# Reading the Interface of a Minibinder Against MsrA

Our target was peptide methionine sulfoxide reductase MsrA, an enzyme that repairs oxidized methionine in proteins.

Target sequence: MQTIILGGGCFWCTESVFSHVKGVIDVTSGYMGGDEVTANYKAVCGGDTGHIEVIKVDFDETIIPLETVLDIFFATHDPTTQDRQGNDVGRQYASVVFYTDEAQQKPTIDRVIGKLRDEQGIKVVTEVHPAAQFFPAEDYHQDYYANNPTQSYCNFVIPPKLAKLKQYFSGFMIEQ

We began with a helical minibinder of 64 residues.

Starting sequence: MKVKDMSIYSIFALIVDYREEGEYEELLDFLDEVIDAYEDYDDEYSLKKLAYYEAVNTKRELLR

Predicted complex (target, then binder):
């Protein structure tokens, strides 16, 4: 079992994607990069705390390899916009990979990013850092789309990401 | 921070935060700010207009 922390914009969105992935054991929405005092949604949404909205992904690498976890991540968000994800502008929406084991994970992270740059010509701005302290988001933010399937924002932005998961990674998709 | 400078996602999520924390006076003030920011926005198929409708509907529910 491995853990990786991923920032790809709105954590309602990234959580929903990874909750549909085979081999992912647990997905927890949270904050990383800032202090404990500001590890709450009201503070973080101001964009000046240093916190990034992230998901903590616990996965079974015998079922899904780290490379595939990263391939899904890069396919389901825009890694080309510094401190921004689409219309969500701010440091909290940065594209980031926080590794929990440098020896085990960093070579694969560098290889995946290298493929995007060298083989696909994508100008990846994703930051790569060792994990800091992870602060879980508020309980009502966890599993948000699953618990609120009629919420209009979620129904506008999440289905296209799930469609990409189904199109390119169907062997790793859980039907919900 | 002005509502027009917020990501639309943050508007929806902050409404959830205020509601779940029982901060209803702050929520009503915030909903009025969202309504004021986007009531004249004319692209009915936009995230901005979705935020407007969320604010209007939430305010109606709170004032019943």
């Amino acid at each position: 079992m491995q853990t990786i922390i991923l920032g790809g914009g709105c954590f309602w969105c990234t959580e929903s994607v990874f909750s549909h992935v085979k081999g992912v054991i647990d997905v927890t929405s949270g904050y990383m990069g800032g202090d404990e005092v500001t590890a709450n949604y009201k503070a973080v949404c101001g964009g000046d705390t240093g916190h990034i909205e992230v998901i903590k992904v616990d996965f079974d690498e015998t079922i899904i390899p780290l490379e595939t976890v990263l391939d899904i991540f890069f396919a389901t968000h825009d890694p080309t916009t510094q401190d921004r994800q689409g219309n969500d502008v701010g440091r909290q929406y940065a594209s980031v990979v926080f590794y929990t084991d440098e020896a085990q994970q960093k070579p694969t992270i560098d290889r995946v990013i290298g493929k995007l740059r060298d083989e696909q010509g994508i100008k990846v701005v994703t930051e790569v850092h060792p994990a800091a302290q992870f602060f879980p988001a508020e309980d009502y933010h966890q599993d948000y789309y699953a618990n609120n399937p009629t919420q209009s924002y979620c129904n506008f932005v999440i289905p296209p990401k799930l469609a990409k998961l189904k199109q390119y990674f169907s062997g790793f998709m859980i039907e919900q | 921070m002005k509502v027009k400078d917020m990501s639309i996602y943050s508007i929806f999520a902050l409404i959830v935060d205020y509601r779940e924390e029982g901060e209803y006076e702050e929520l009503l003030d915030f909903l009025d700010e969202v309504i004021d920011a986007y009531e004249d926005y004319d692209d009915e198929y936009s995230l901005k207009k979705l935020a407007y409708y969320e604010a209007v509907n939430t305010k109606r529910e709170l004032l019943r």

The site on the target was rich in aromatic side chains, including Trp12, Tyr41, Tyr93, Tyr140, Tyr153 and Phe156, with charged residues such as Lys42, Glu53, Asp88 and Glu138 among them. The binder laid its first helix across this surface, while its third helix reached the region around Phe156.

No affinities were measured, so every structure and outcome here is a prediction. A script chose the mutations, all in the binder, and each mutant was compared with the best design so far, which I'll call the reference.

## 1. D17W

With D17W, the binder was predicted to hold the target less firmly. Asp17, in the first helix, had hydrogen-bonded to the target's Tyr140 and His141, though it sat near the like charge of Glu138. Tryptophan removed that repulsion, bonded to Glu138 and touched Tyr41 and Lys42, but gave up both original hydrogen bonds. Perhaps the ring was too bulky here.

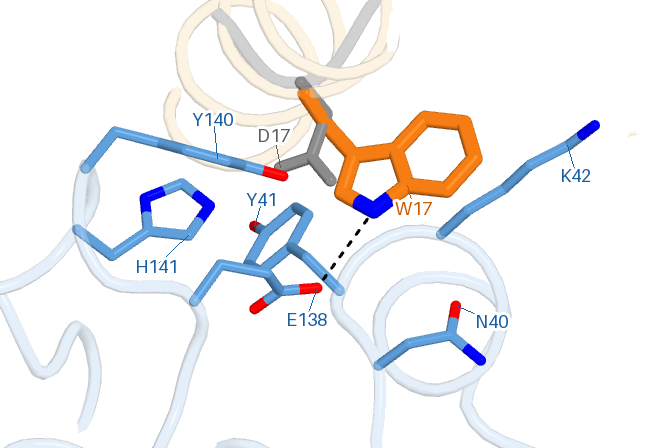
D17W among the target's Tyr41, Lys42, Glu138, Tyr140 and His141, with the old side chain gray, the new one orange and target residues blue. Only one of the repeated predictions is pictured each time, with dashes for its possible hydrogen bonds; the text goes by what most predictions agree on, which may be fewer bonds.

## 2. I8V, F12Y, E21A

In the I8V, F12Y, E21A mutant, the binder's modelled hold was far weaker. Position 8 only grazed the target either way. Tyr12 kept the phenylalanine's contacts and added a hydrogen bond to the target's Ser152, while Ala21 lost the glutamate's hydrogen bond and packing with Tyr140. That loss is a plausible cause, but we can't separate the mutations.

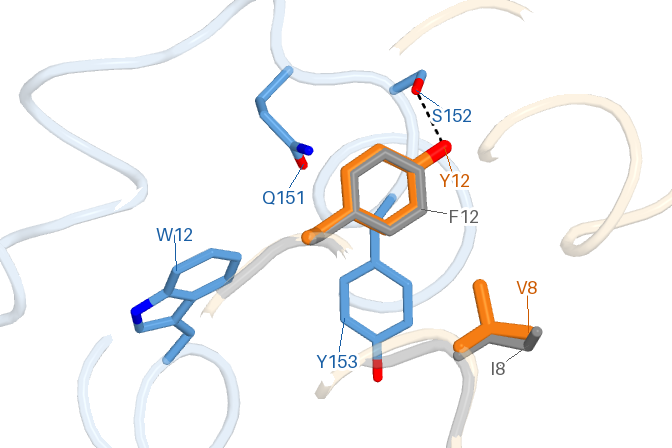
F12Y and I8V with the target's Trp12, Gln151, Ser152 and Tyr153.

## 3. D17T

The predicted effect of D17T was stronger binding. Threonine kept the hydrogen bond to the target's His141 and nestled against Tyr41, Lys42 and Tyr140, while the binder's Glu21 gained a salt bridge to Lys42, albeit near Glu138. Tryptophan had also removed the charge at 17, so I'd infer that compact size and the retained bond mattered too. This mutant became the reference.

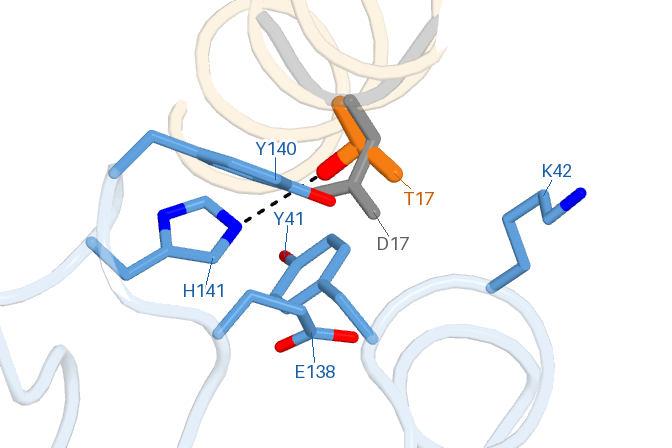
D17T with the target's Tyr41, Lys42, Glu138, Tyr140 and His141.

## 4. V16S, E20D, L47M

With V16S, E20D and L47M, the binder was expected to hold the target much less firmly. Val16 had rested against the target's Trp12, Tyr140 and Tyr144, whereas serine reached only Tyr144. Asp20 and Met47 kept their predecessors' partners. My suspicion falls on the small polar serine, a poor match for aromatic surroundings, although it wasn't tested alone.

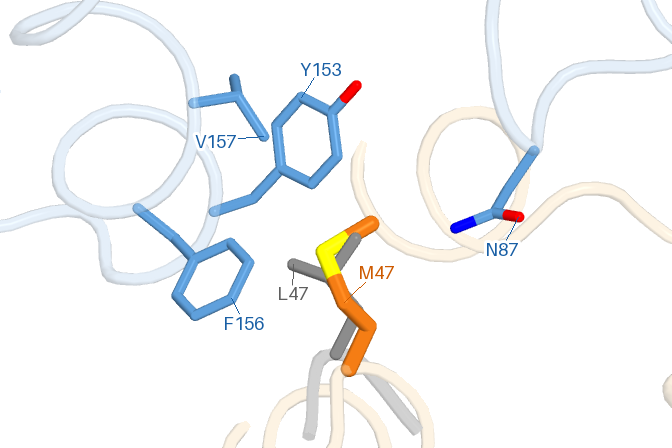
L47M with the target's Tyr153, Phe156 and Val157.

## 5. M1I, S7W, E20D

In the M1I, S7W, E20D mutant, the predicted hold was far weaker. Ser7, just before the first helix, had hydrogen-bonded to the target's Asp88 and Tyr93. Tryptophan merely leaned on Tyr93, and the binder's Tyr9 lost touch with Tyr41. Position 1 stayed marginal and position 20 kept its contact, so replacing the serine may have been the main cost.

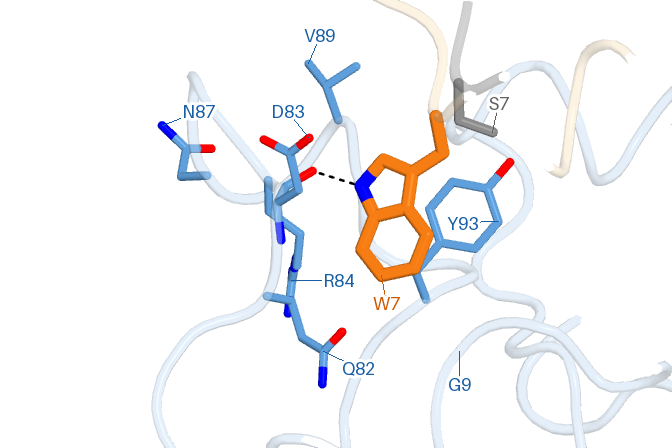
S7W with the target's Asn87, Val89 and Tyr93.

## 6. A13K, E21G, L50M

The computed effect of A13K, E21G and L50M was much weaker binding. Ala13 had sat against the target's Trp12 and Tyr41. Lysine reached further and formed a salt bridge to Glu53, but may have crowded the binder's Tyr9, which lost its Tyr41 contact. Met50 kept the leucine's partners. Gly21 surrendered its links to Lys42 and Tyr140, and glycine also tends to loosen helices.

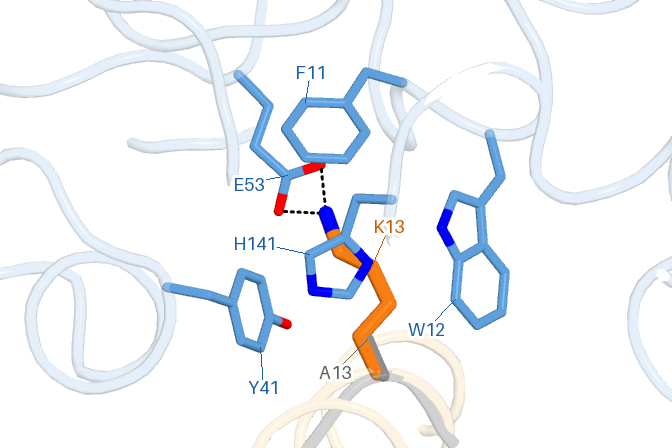
A13K with the target's Phe11, Trp12, Tyr41, Glu53 and His141.

## 7. E20A

With E20A, the binder was predicted to hold the target about as firmly. Alanine touched the target's Tyr140 just as glutamate had, suggesting that the acidic end of the side chain contributed little. The reference stayed as it was, with Glu20.

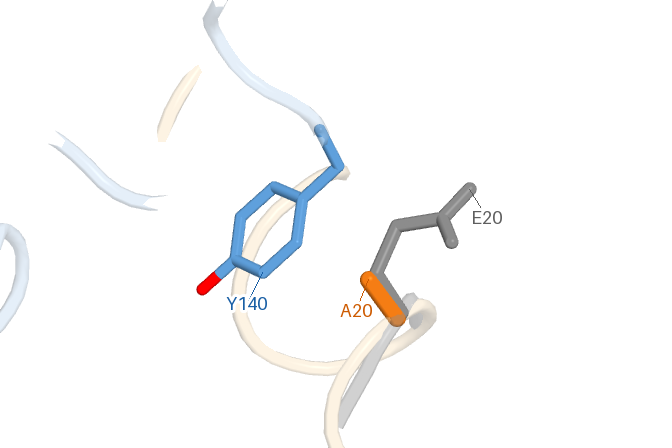
E20A beside the target's Tyr140.

## 8. I8T, Y9I, L14V

In the I8T, Y9I, L14V mutant, the computed hold was far weaker. The binder's Tyr9 had filled a pocket lined by the target's Cys10, Trp12, Tyr41, Tyr93 and Tyr153, hydrogen-bonding to Glu53. Isoleucine touched Asp88 but reached neither Tyr41 nor Glu53. Val14 lost the leucine's contact with Lys42, and position 8 remained peripheral. The shorter side chains probably left the surface underfilled.

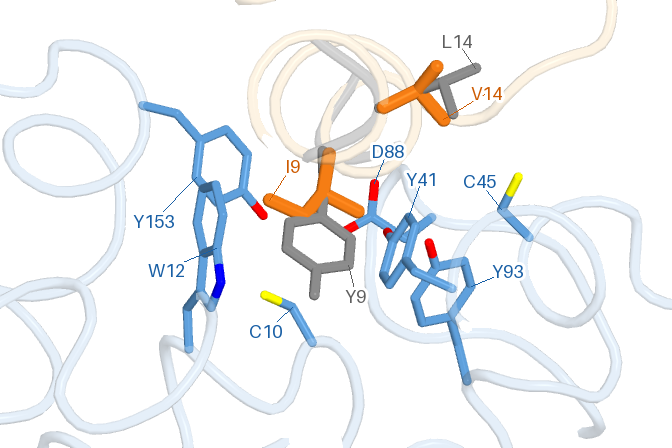
Y9I and L14V with the target's Cys10, Trp12, Tyr41, Tyr93 and Tyr153.

## 9. K2P, Y9H, D42E

The expected effect of K2P, Y9H and D42E was stronger binding. Binder loop positions 2 and 42 had no lasting target contact before or after. His9 gave up the target's Glu53 but hydrogen-bonded to Tyr41 and Tyr93, with a backbone bond to Asp88 as well. A smaller ring may have seated better, though the loop mutations could have contributed. All three entered the reference.

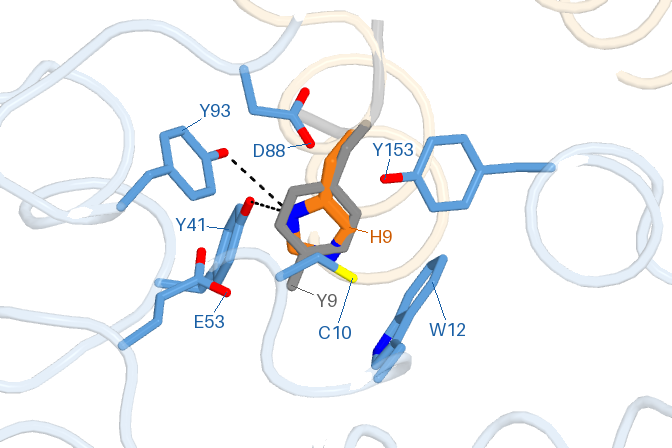
Y9H with the target's Trp12, Tyr41, Glu53, Asp88 and Tyr93.

## 10. F12M, E21Y, E26A

With F12M, E21Y and E26A, the binder was modelled as holding the target much less firmly. Met12 kept the target's Trp12 and Tyr153 but lost Gln151. Tyr21 only brushed Tyr140, where glutamate had hydrogen-bonded, and position 26 stayed off the interface. The binder's Thr17 also traded its His141 bond for one to Tyr140, hinting that the helix had shifted.

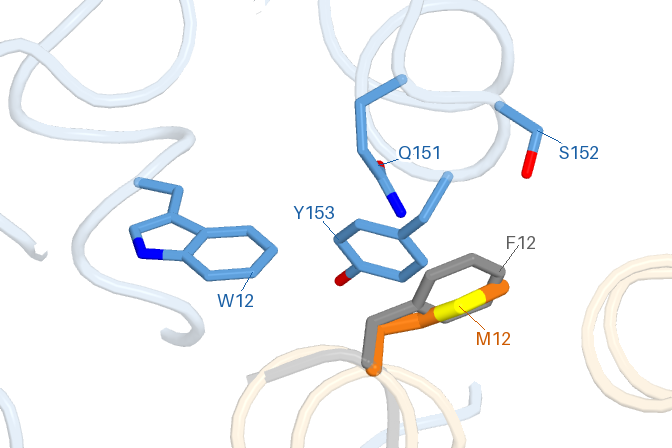
F12M with the target's Trp12, Gln151, Ser152 and Tyr153.

## 11. Y53K

In the Y53K mutant, the expected hold was essentially unchanged. This position in the binder's third helix made no steady contact as either tyrosine or lysine, which probably explains the indifference. The mutation was not kept.

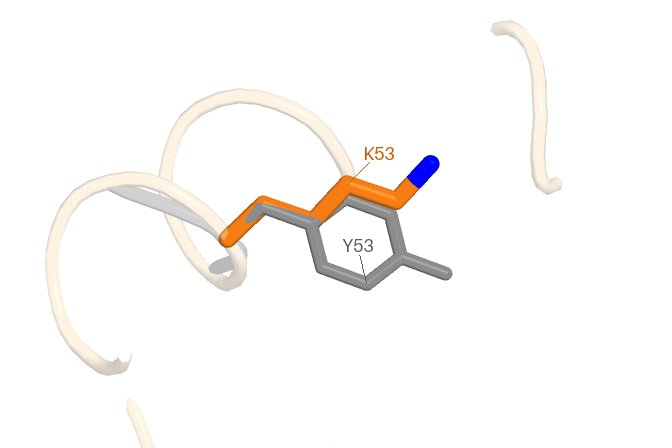
Y53K, with no target residue close enough to be drawn.

## 12. H9F, L50F, E54T

The modelled effect of H9F, L50F and E54T was stronger binding. Phe9 lost the histidine's side-chain hydrogen bonds, but kept the backbone bond to the target's Asp88 and additionally touched Phe11 and Glu53. Phe50 lay against Ser152 and Phe156 as leucine had, the binder's Tyr45 joined it at Phe156, and position 54 stayed marginal. Fuller aromatic packing at either spot could explain the gain. Together they gave the new reference.

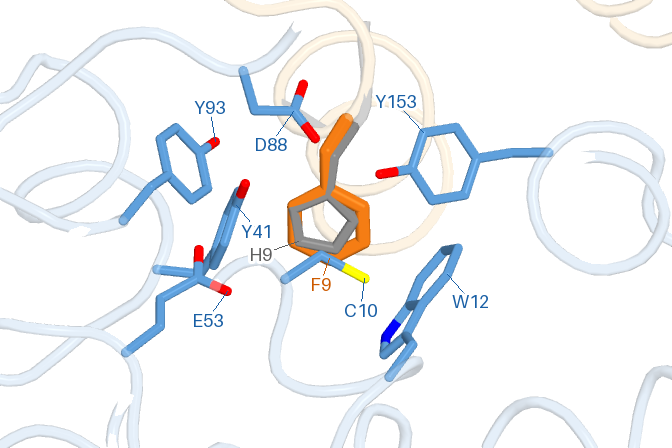
H9F with the target's Cys10, Trp12, Tyr41, Asp88, Tyr93 and Tyr153.

## 13. F9Y, E20Q, F50D

With F9Y, E20Q and F50D, the binder was predicted to hold the target less firmly. Tyr9 regained its hydrogen bond to the target's Glu53, but the backbone bonds from binder positions 8 and 9 to Asp88 disappeared. Asp50 lost Phe156, a poor partner for a carboxylate, while Gln20 still touched Tyr140. Either set of losses could have been responsible.

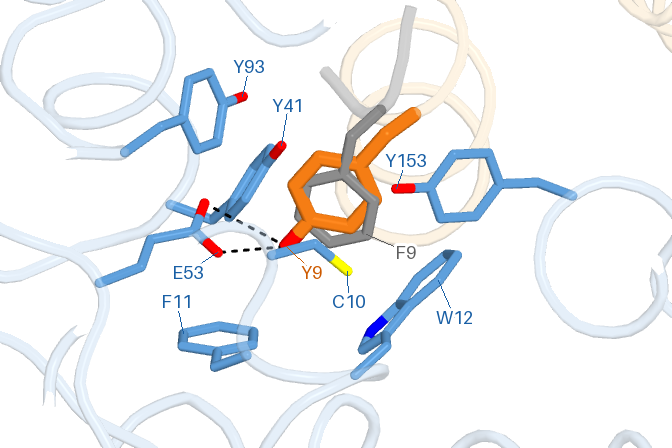
F9Y with the target's Phe11, Trp12, Tyr41, Glu53 and Tyr93.

## 14. F9Y, T17D, F50L

In the F9Y, T17D, F50L mutant, the modelled hold was far weaker. Each mutation restored a starting residue. With Tyr9, the backbone bonds to the target's Asp88 again vanished. Asp17 took over the Lys42 salt bridge from the binder's Glu21, but sat near Glu138 and lacked the His141 bond. Leu50 kept the same partners. The result fitted our earlier comparison of aspartate and threonine, without isolating it.

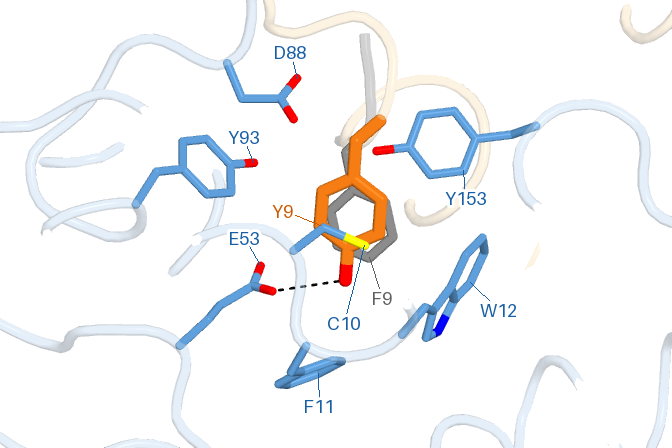
F9Y with the target's Cys10, Phe11, Glu53, Asp88 and Tyr153.

## 15. T17S, F50Y, Y53K

The predicted effect of T17S, F50Y and Y53K was weaker binding. Ser17 hydrogen-bonded to the target's Tyr140 and His141 but, lacking threonine's methyl group, no longer touched Tyr41. Tyr50 kept its partners, though the binder's Tyr45 left Phe156. Since Y53K alone had been neutral, lost packing around the other mutations seems the likelier explanation.

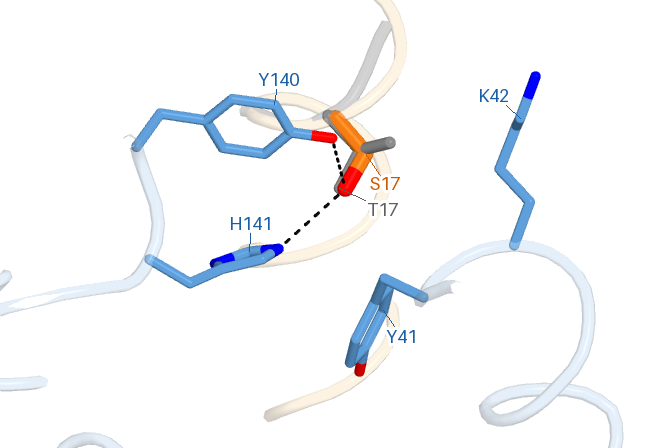
T17S with the target's Tyr41, Lys42, Tyr140 and His141.

## 16. F9I, A13T, V16F

With F9I, A13T and V16F, the binder was expected to hold the target much less firmly. Ile9 lost the target's Phe11, Tyr41 and Glu53, along with the backbone bond to Asp88. Thr13 and Phe16 kept their partners, but the binder's Phe12 came away from the target's Trp12. I'd suspect an underfilled pocket, perhaps with crowding further along the helix.

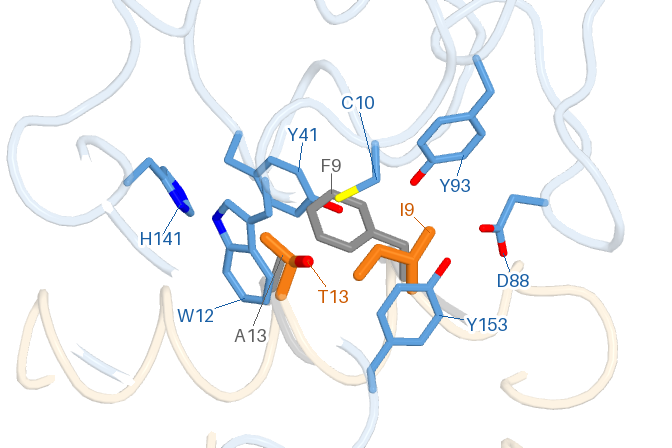
F9I and A13T with the target's Trp12, Tyr41, Asp88, Tyr93 and His141.

## 17. V16F, T17L, E21R

In the V16F, T17L, E21R mutant, the predicted hold was far weaker. No reliable bound arrangement emerged, so we have no new contacts to read. Chemically, the mutations added bulk near the target's Tyr140, removed the hydroxyl that bonded to His141 and put a positive charge near Lys42. Any of these might have disrupted the fit.

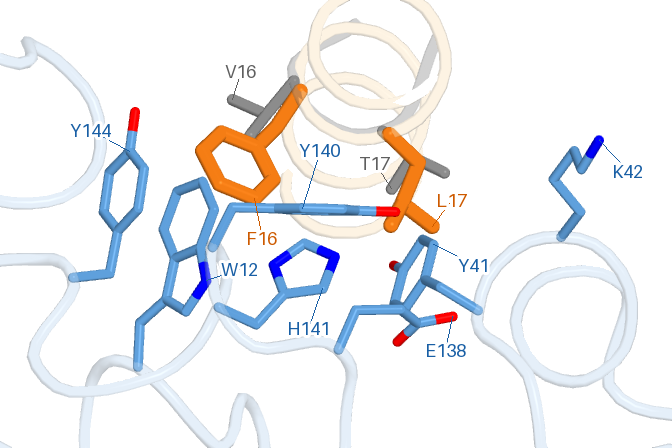
V16F and T17L laid onto the earlier design's pose, with the target's Trp12, Tyr41, Tyr140, His141 and Tyr144.

## What this target wants from a binder

The best design was mutant 12, which differed from the start by K2P, Y9F, D17T, D42E, L50F and E54T. Its predicted binding was far stronger than the starting design's, and its interface was modelled with confidence.

Final sequence: MPVKDMSIFSIFALIVTYREEGEYEELLDFLDEVIDAYEDYEDEYSLKKFAYYTAVNTKRELLR

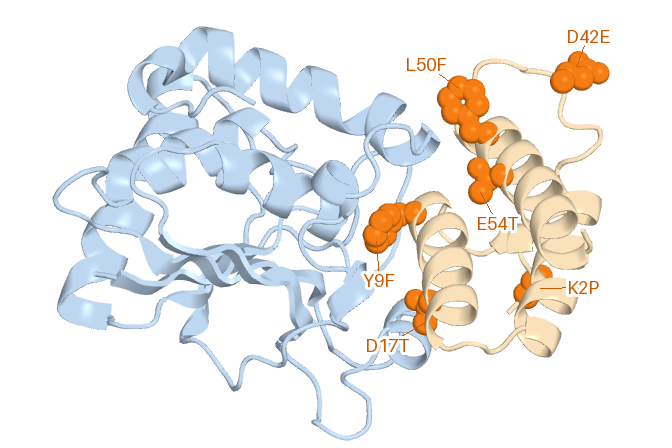
The final complex, with the target pale blue, the binder pale orange and side chains that differ from the start as orange spheres.

So what did the predictions favor? The first helix carried most of the interface. At binder position 9, they favored a ring in the pocket beside the target's Trp12, with the backbone bonded to Asp88. Phenylalanine served in the best design, and isoleucine appeared only in much poorer ones. At position 17, the clearest case, they favored threonine, which is compact, uncharged and able to bond to His141 while touching Tyr41.

The remaining preferences rest on combined mutations or contacts alone, so hold them more loosely. The favored designs kept small hydrogen-bonding serines at 7 and 10, Ala13 against the target's rings, and hydrophobic Phe12, Leu14 and Val16. They kept Glu21 for the target's Tyr140 and Lys42, and presented Leu47 and Phe50 to Phe156. Binder positions 20 and 53 tolerated the single substitutions tried.

The predictions argued against tryptophan or aspartate at 17 and, more tentatively, against added bulk at 7, 13 or 16, serine at 16, charge at 50 and giving up Glu21. Above all, they favored side chains that fitted this aromatic surface closely, and a new hydrogen bond or salt bridge was no guarantee of a better design.